Client: The target is a glyoxalase from Micromonospora.

Target sequence: MSRSTTPITWFEIGTDRPEEAEKFYGELFGWTFEEQGSANGGSYRVTGAGGDTGIGGAIRGTDGTSPTYTVFYAEVADVAETCRRAEAAGGRVLVPARTTPSGLTSAHLLDSTGNRLGIFTPPPQQS

Starting nanobody: QVQLQESGGGLVQAGGSLRLSCAASGNISATYNMGWYRQAPGKEREFVAAIAFLDYTNYADSVKGRFTISRDNAKNTVYLQMNSLKPEDTAVYYCASNGGRYWGQGTQVTVSS

Backbone model:
Amino acid sequence: MSRSTTPITWFEIGTDRPEEAEKFYGELFGWTFEEQGSANGGSYRVTGAGGDTGIGGAIRGTDGTSPTYTVFYAEVADVAETCRRAEAAGGRVLVPARTTPSGLTSAHLLDSTGNRLGIFTPPPQQS
Amino acid sequence: QVQLQESGGGLVQAGGSLRLSCAASGNISATYNMGWYRQAPGKEREFVAAIAFLDYTNYADSVKGRFTISRDNAKNTVYLQMNSLKPEDTAVYYCASNGGRYWGQGTQVTVSS
Repeated sequence: MSRSTTPITWFEIGTDRPEEAEKFYGELFGWTFEEQGSANGGSYRVTGAGGDTGIGGAIRGTDGTSPTYTVFYAEVADVAETCRRAEAAGGRVLVPARTTPSGLTSAHLLDSTGNRLGIFTPPPQQS
Repeated sequence: QVQLQESGGGLVQAGGSLRLSCAASGNISATYNMGWYRQAPGKEREFVAAIAFLDYTNYADSVKGRFTISRDNAKNTVYLQMNSLKPEDTAVYYCASNGGRYWGQGTQVTVSS
């Protein structure tokens, strides 16, 4: 399938108070969460928020040295190239591209007005 | 909709190792959070391990240090490497997506004493 669009397929809420955030969204929206560990030094609490037809996301525990955030992740064909294009367009790379052991590459950007967003390259489809 | 297919179960001696696989297809957002659960006869299904977006992982205390969850995004497949197996690890192991919203049919793991 041609990659002619840039869909949003994940979201992330960054906070140094992840337990409090989980309670807030649970009470407000009825979201349920599954804690998915702390491999990179912070908690990661996943929710299927939109059910079968929406997107899911997570609350990521942070160390509190950066502002809280709510970001979408846009699916792009090439994270490194998108980072270069973002800087050329007046944005900035906030968290540089990195590739996980599972092969997913991601980054966080600031747009030209200072708003934070995520980008990632999805796993390639097998055969 | 998400389809999950487990494989790799079997009979193994205590102290041995086994690797389970779970191939996933369907709604891609739902496959970013994958996990393993297990159910022994007469017991409730219990959490074993999970891997989420960006490879965040979590393990039940009873398997920590012995089991390793991993993912190959190129194959959209999640693995559970089970080492130092004990008879109490005997169960049907289920792959799950989205915190248990989607389930595979399970694969039997039997650890002989």

Consultant: Every structure and change in binding here is a model's prediction, with nothing measured.

Client: Numbering each chain sequentially, what does N27A+F53G do to the nanobody?

Consultant: It is predicted to impair binding, so the starting design remains the incumbent. In CDR1, Asn27 hydrogen-bonds to the backbone of target Asp52, while Phe53 in CDR2 nestles among target Trp10, Tyr44, Tyr73, Leu104 and Phe120. The mutant cannot be placed reliably. Glycine would leave that largely aromatic patch unfilled, a plausible cause, though the two replacements are not separated.

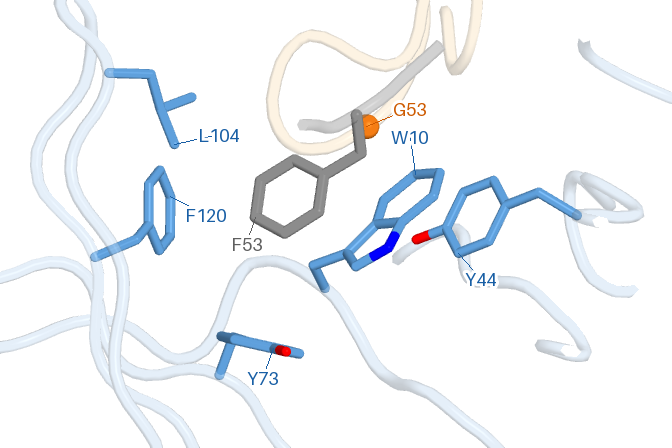
F53G beside target Trp10, Tyr44, Tyr73, Leu104 and Phe120, with the old side chain gray, the new orange and the target's residues blue. The close-ups each come from a single predicted structure, whose polar contacts are dashed; the text counts only contacts that most of the models share.

Client: What about Y56R+Y102L?

Consultant: This pair is also predicted to impair binding and is dropped. Tyr56 in CDR2 rests against target Tyr44, and Tyr102 in CDR3 hydrogen-bonds to target Asp52. Arginine trades a ring for a flexible, charged chain, and leucine has no hydroxyl to offer. Either could matter, but the mutant's position is uncertain.

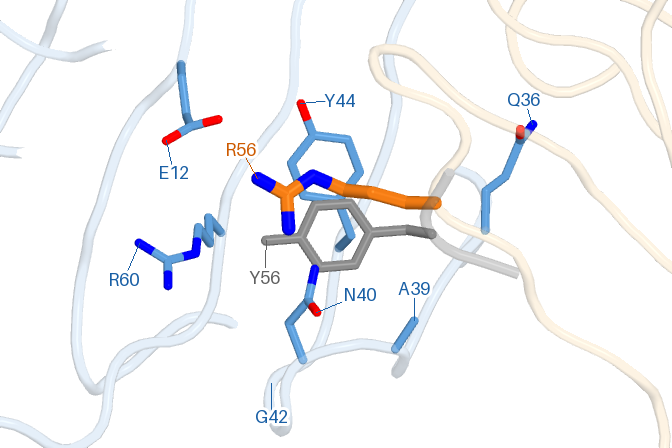
Y56R near target Gln36, Asn40, Tyr44 and Arg60.

Client: And N27E+N98K?

Consultant: Binding is predicted to improve, making this the incumbent. Asn98 in CDR3 only grazes target Thr47 and Gly48, whereas the longer lysine hydrogen-bonds to the backbone of target Asp52. Glu27 gives up its predecessor's bond to that residue and finds no stable partner. Binder Ser29 also loses its bonds to target Thr9 and Gly56, and Phe53 leaves target Tyr44. Lysine's reach and charge may outweigh these losses, but the gain belongs to the pair.

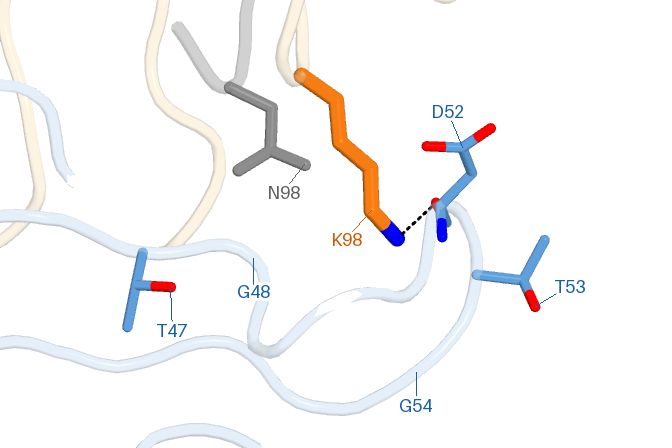
N98K with target Thr47, Gly48 and Asp52.

Client: How does T31S fare?

Consultant: It is predicted to impair binding severely, so threonine stays. Thr31 in CDR1 lies against target Thr9, Trp10 and Phe120. Serine keeps the hydroxyl but lacks the methyl group, and no dependable complex emerges. The branched shape of threonine may fit those rings or steady its own loop.

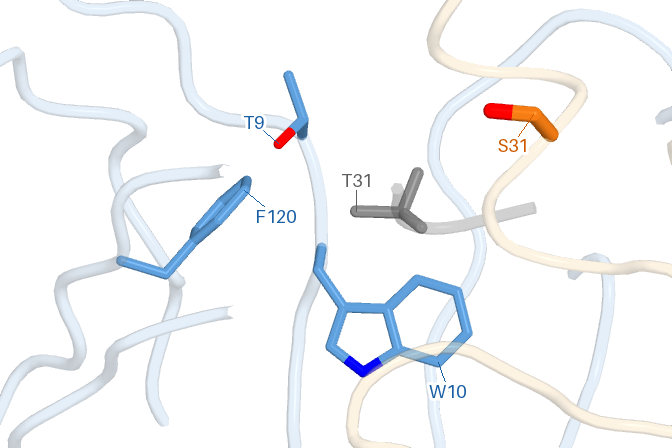
T31S overlaid on the earlier design's pose, beside target Thr9, Trp10 and Phe120.

Client: What happens with G99H?

Consultant: This replacement is predicted to improve binding and joins the incumbent. Gly99 in CDR3 has no lasting contact, while histidine leans on target Thr47 and Gly48 and hydrogen-bonds to the latter's backbone. The backbone of framework Asn73 also gains a bond to target Gln125. A polar ring seems to suit this spot because it can both cover surface and engage the main chain.

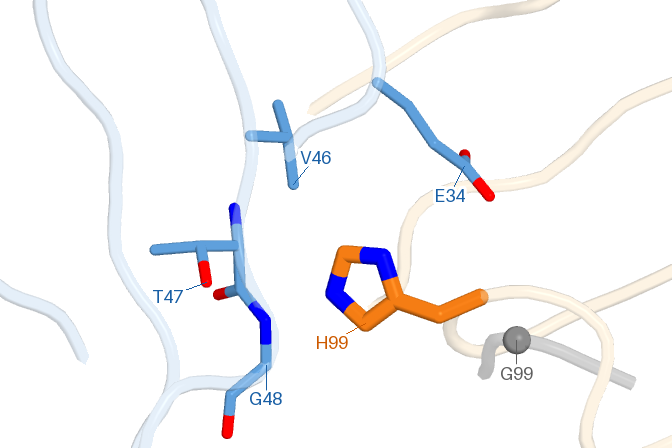
G99H next to target Glu34, Val46, Thr47 and Gly48.

Client: What of T31H+D55G?

Consultant: The prediction is greatly impaired binding, and the incumbent stands. Asp55 in CDR2 touches target Thr100 and hydrogen-bonds to both the side chain and backbone of target Ser102. Glycine removes that carboxylate, while histidine may crowd the place where Thr31 meets target Trp10 and Phe120. Without a trustworthy pose, both ideas are inferences.

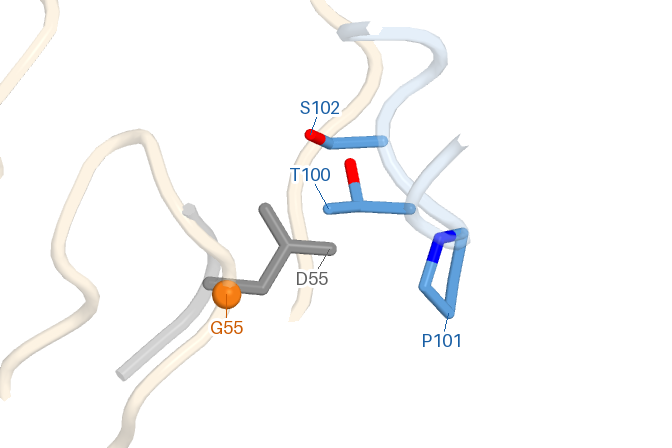
D55G overlaid on the earlier design's pose, near target Thr100, Pro101 and Ser102.

Client: And D55G+T57I?

Consultant: That too is predicted to impair binding sharply, and it is discarded with no clear docking position. Thr57 in CDR2 bonds to target Gly37 backbone to backbone, which isoleucine could in principle preserve. Suspicion falls on losing Asp55's bonds to target Ser102, as in the previous mutant, although neither isolates D55G.

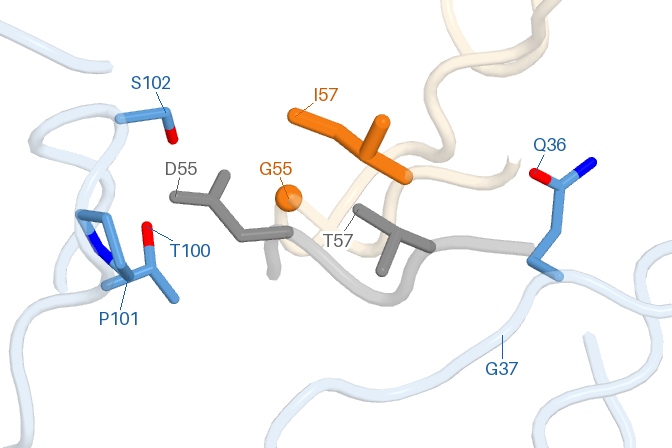
D55G+T57I with target Gln36, Gly37, Thr100 and Ser102.

Client: How about F53Q+R101Y?

Consultant: Predicted binding is heavily impaired, so neither is kept. Phe53 sits among target Trp10, Tyr73, Leu104 and Phe120, and Arg101 in CDR3 forms a salt bridge with target Asp52. The mutant has no convincing placement. Polar glutamine probably suits the hydrophobic patch poorly, and tyrosine cannot supply the positive charge.

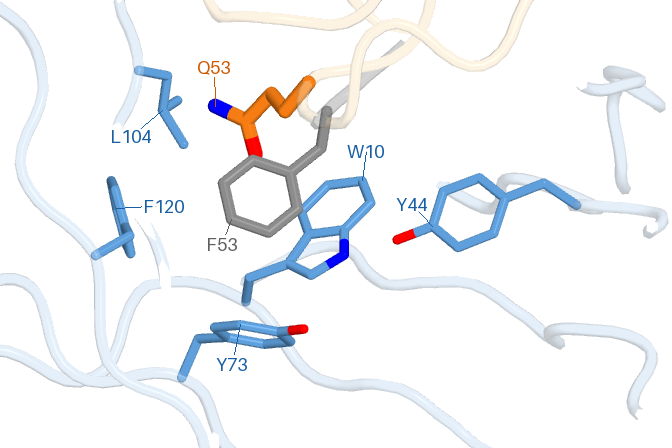
F53Q overlaid on the earlier design's pose, among target Trp10, Tyr73, Leu104 and Phe120.

Client: What does G100R do?

Consultant: It is predicted to leave binding essentially unchanged, and the incumbent keeps glycine. This CDR3 position goes from no stable contact to brushing target Glu34, while binder Tyr56 loses touch with target Ser38. No salt bridge appears, so merely bringing opposite charges close seems insufficient.

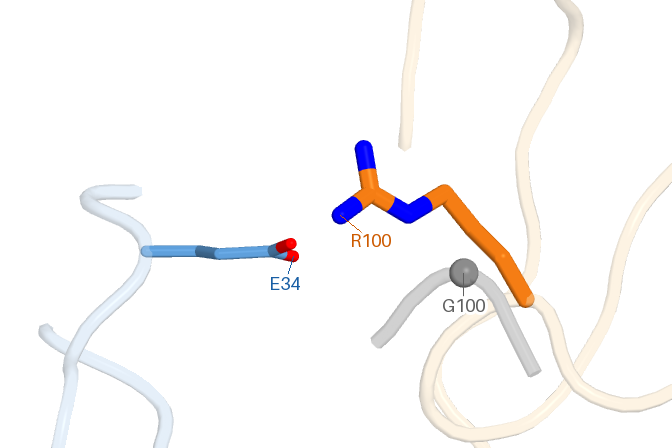
G100R beside target Glu34.

Client: And T31A+K98R?

Consultant: Together they are predicted to impair binding and are set aside. Ala31 touches target Pro123 instead of Trp10 and Phe120, and Arg98 bonds to the target backbone at Gly54 instead of Asp52. Binder Tyr32 and Phe53 gain contacts, but framework Asn73 and Ala74 lose links to target Pro123, Gln125 and Gln126. The interface appears to shift unfavorably. Alanine retains a defined pose where serine does not, a difference the contacts leave unexplained.

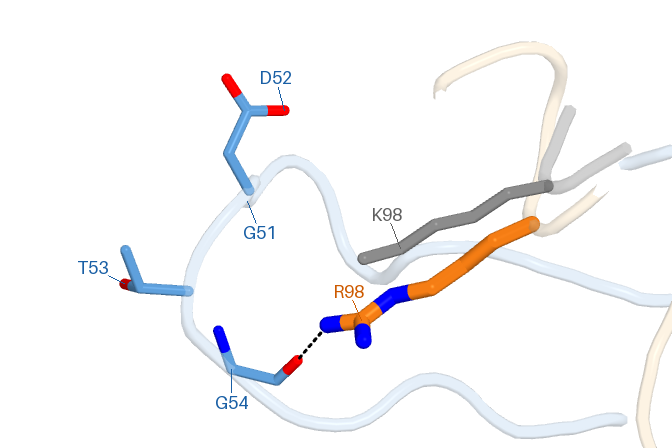
K98R alongside target Gly51, Asp52, Thr53 and Gly54.

Client: What comes of N33D+L54P?

Consultant: A large impairment of binding is predicted, leaving the incumbent in place. Asn33 in CDR1 hydrogen-bonds to target Glu34, which aspartate might repel. Leu54 in CDR2 only skims target Tyr73, Thr100, Leu104 and Ser106, but proline could distort the loop carrying binder Phe53 and Asp55. There is no reliable structure to distinguish these explanations.

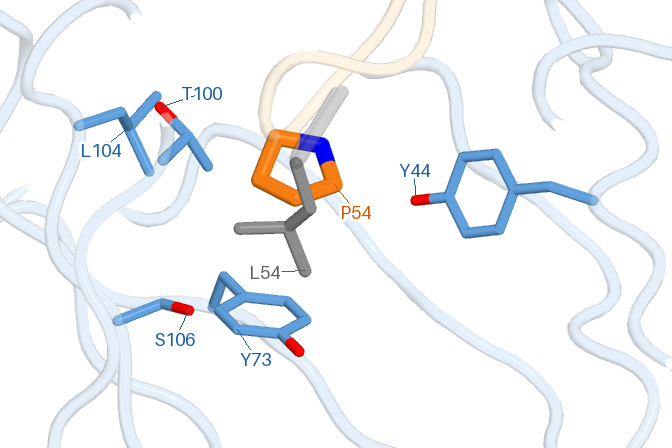
L54P near target Tyr73, Thr100, Leu104 and Ser106.

Client: How does I51L+G100Y compare?

Consultant: It is predicted to impair binding strongly and is not retained. Tyr100 gains a hydrogen bond to target Glu34, while Leu51 in CDR2 loses isoleucine's faint contact with target Gln36. Elsewhere, framework Arg71 comes away from target Ser102, and Asn73 loses its bonds to that serine's backbone. The new bond apparently cannot compensate for disturbing this anchor.

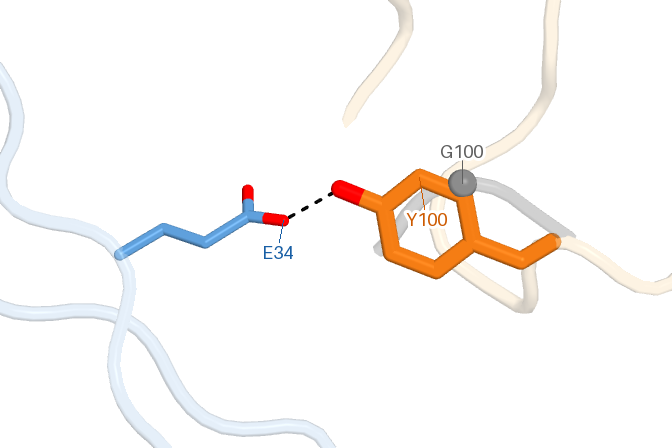
G100Y next to target Glu34.

Client: What about D55E+Y56R?

Consultant: Binding is predicted to be badly impaired, so the incumbent holds. Glutamate keeps Asp55's charge, but its extra length may spoil the fit to target Thr100 and Ser102. Tyr56 lies against target Ser38 and Tyr44 and hydrogen-bonds to target Arg60, so arginine there could bring like charges together. The mutant's own contacts remain unresolved.

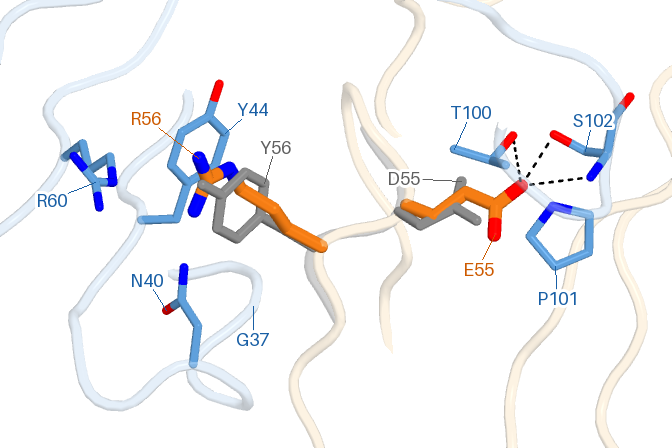
D55E+Y56R with target Tyr44, Arg60, Thr100 and Ser102.

Client: And N33T+Y56W?

Consultant: This mutant is predicted to improve binding and becomes the incumbent. Thr33 exchanges the bond to target Glu34 for packing against Gln36. Trp56 gives up tyrosine's hydrogen bond but spreads across target Gly37, Asn40, Tyr44 and Arg60. Binder Leu54 settles onto target Thr100, Leu104 and Ser106, while Thr57 loses its bond to target Gly37. Closer packing plausibly explains the gain, though neither replacement can claim it alone.

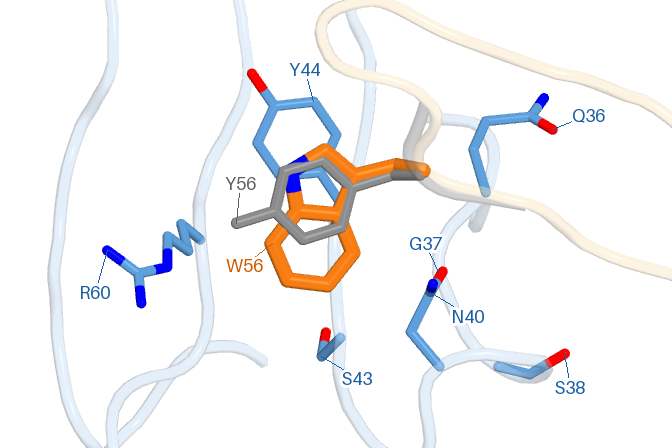
Y56W among target Gly37, Asn40, Tyr44 and Arg60.

Client: What is the effect of A52G+K98R?

Consultant: The pair is predicted to impair binding and is left out. Ala52 in CDR2 presses on target Gln36, which glycine scarcely reaches. Arg98 only grazes target Gly51, Asp52 and Gly54, without lysine's backbone bond. Binder Trp56 and His99 pick up contacts, but Trp56 leaves target Arg60, and Thr57 loses bonds to target Gln36 and Ser38. Both replacements may loosen the fit.

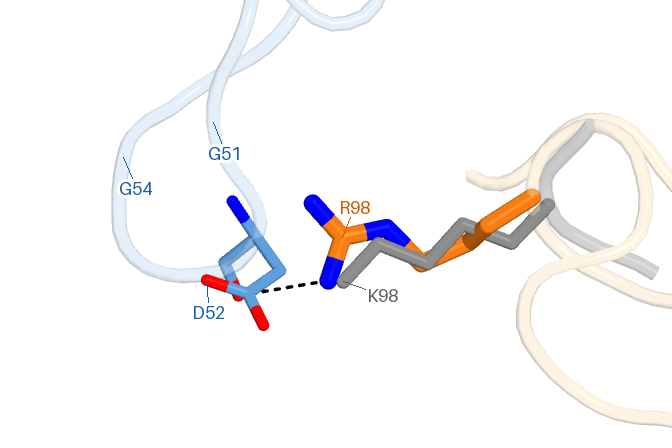
K98R near target Gly51, Asp52 and Gly54.

Client: What does D55G+T57I do in this incumbent?

Consultant: Again it is predicted to impair binding severely, and it is rejected. Gly55 loses the hydrogen bonds to target Ser102 and the contact with Thr100. Thr57's backbone bonds to target Gln36, Ser38, Ala39 and Asn40 all vanish with isoleucine. Binder Leu54 also slips off target Thr100 and Ser106. Side-chain replacements can thus undo backbone contacts, presumably by moving the loop.

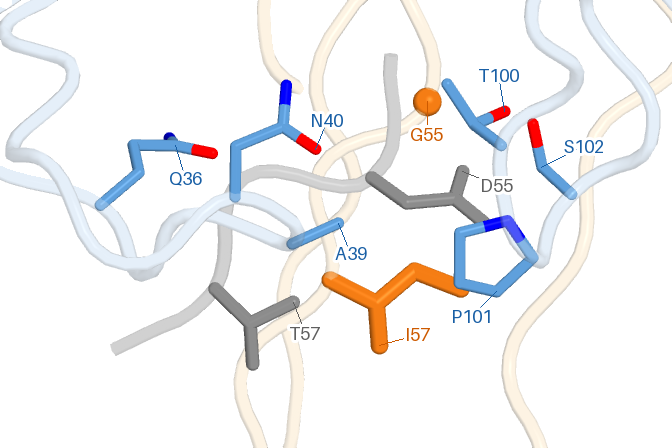
D55G+T57I beside target Gln36, Ala39, Asn40, Thr100 and Ser102.

Client: Which design is best overall?

Consultant: The one carrying N27E+N33T+Y56W+N98K+G99H, which is predicted to bind far better than the start and has a confidently modelled interface.

Its sequence: QVQLQESGGGLVQAGGSLRLSCAASGEISATYTMGWYRQAPGKEREFVAAIAFLDWTNYADSVKGRFTISRDNAKNTVYLQMNSLKPEDTAVYYCASKHGRYWGQGTQVTVSS

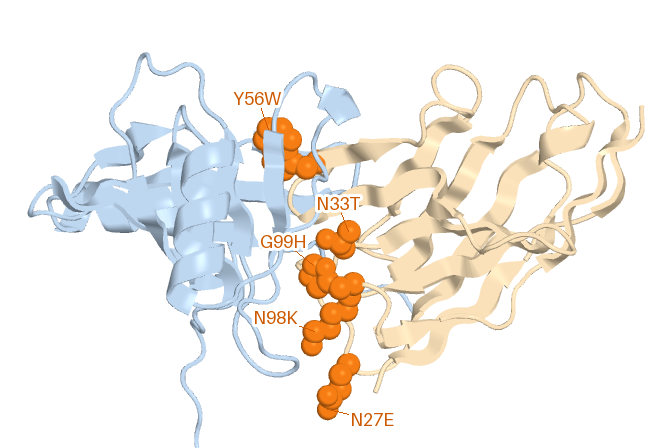
The whole final complex, with the target pale blue, the binder pale orange and side chains that differ from the start as orange spheres.

Client: What does this target want from a binder?

Consultant: The predictions favor an interface centred on CDR2. That means aromatic Phe53 against target Trp10, Tyr73, Leu104 and Phe120, hydrophobic Leu54 beside it, and short, acidic Asp55 bonding to target Ser102. They also favor a broad ring at binder position 56 over target Tyr44 and Arg60, compact Ala52 and Thr33 against target Gln36, and Thr57 pairing with the neighbouring target backbone.

Around that core, the favored binder has Thr31 against target Trp10 and Phe120, Lys98 and Arg101 at target Asp52, and His99 on target Thr47 and Gly48. Framework Arg71 and Asn73 hold target Ser102, with Asn73 and Ala74 also engaging the target's tail.

The predictions argue against serine at binder position 31 and, less certainly because the evidence comes from paired replacements, against removing Phe53's ring, altering Asp55, putting proline at 54, or using arginine at 56 or 98. They give no reason to pursue target Glu34 from binder position 100, especially at the expense of existing contacts.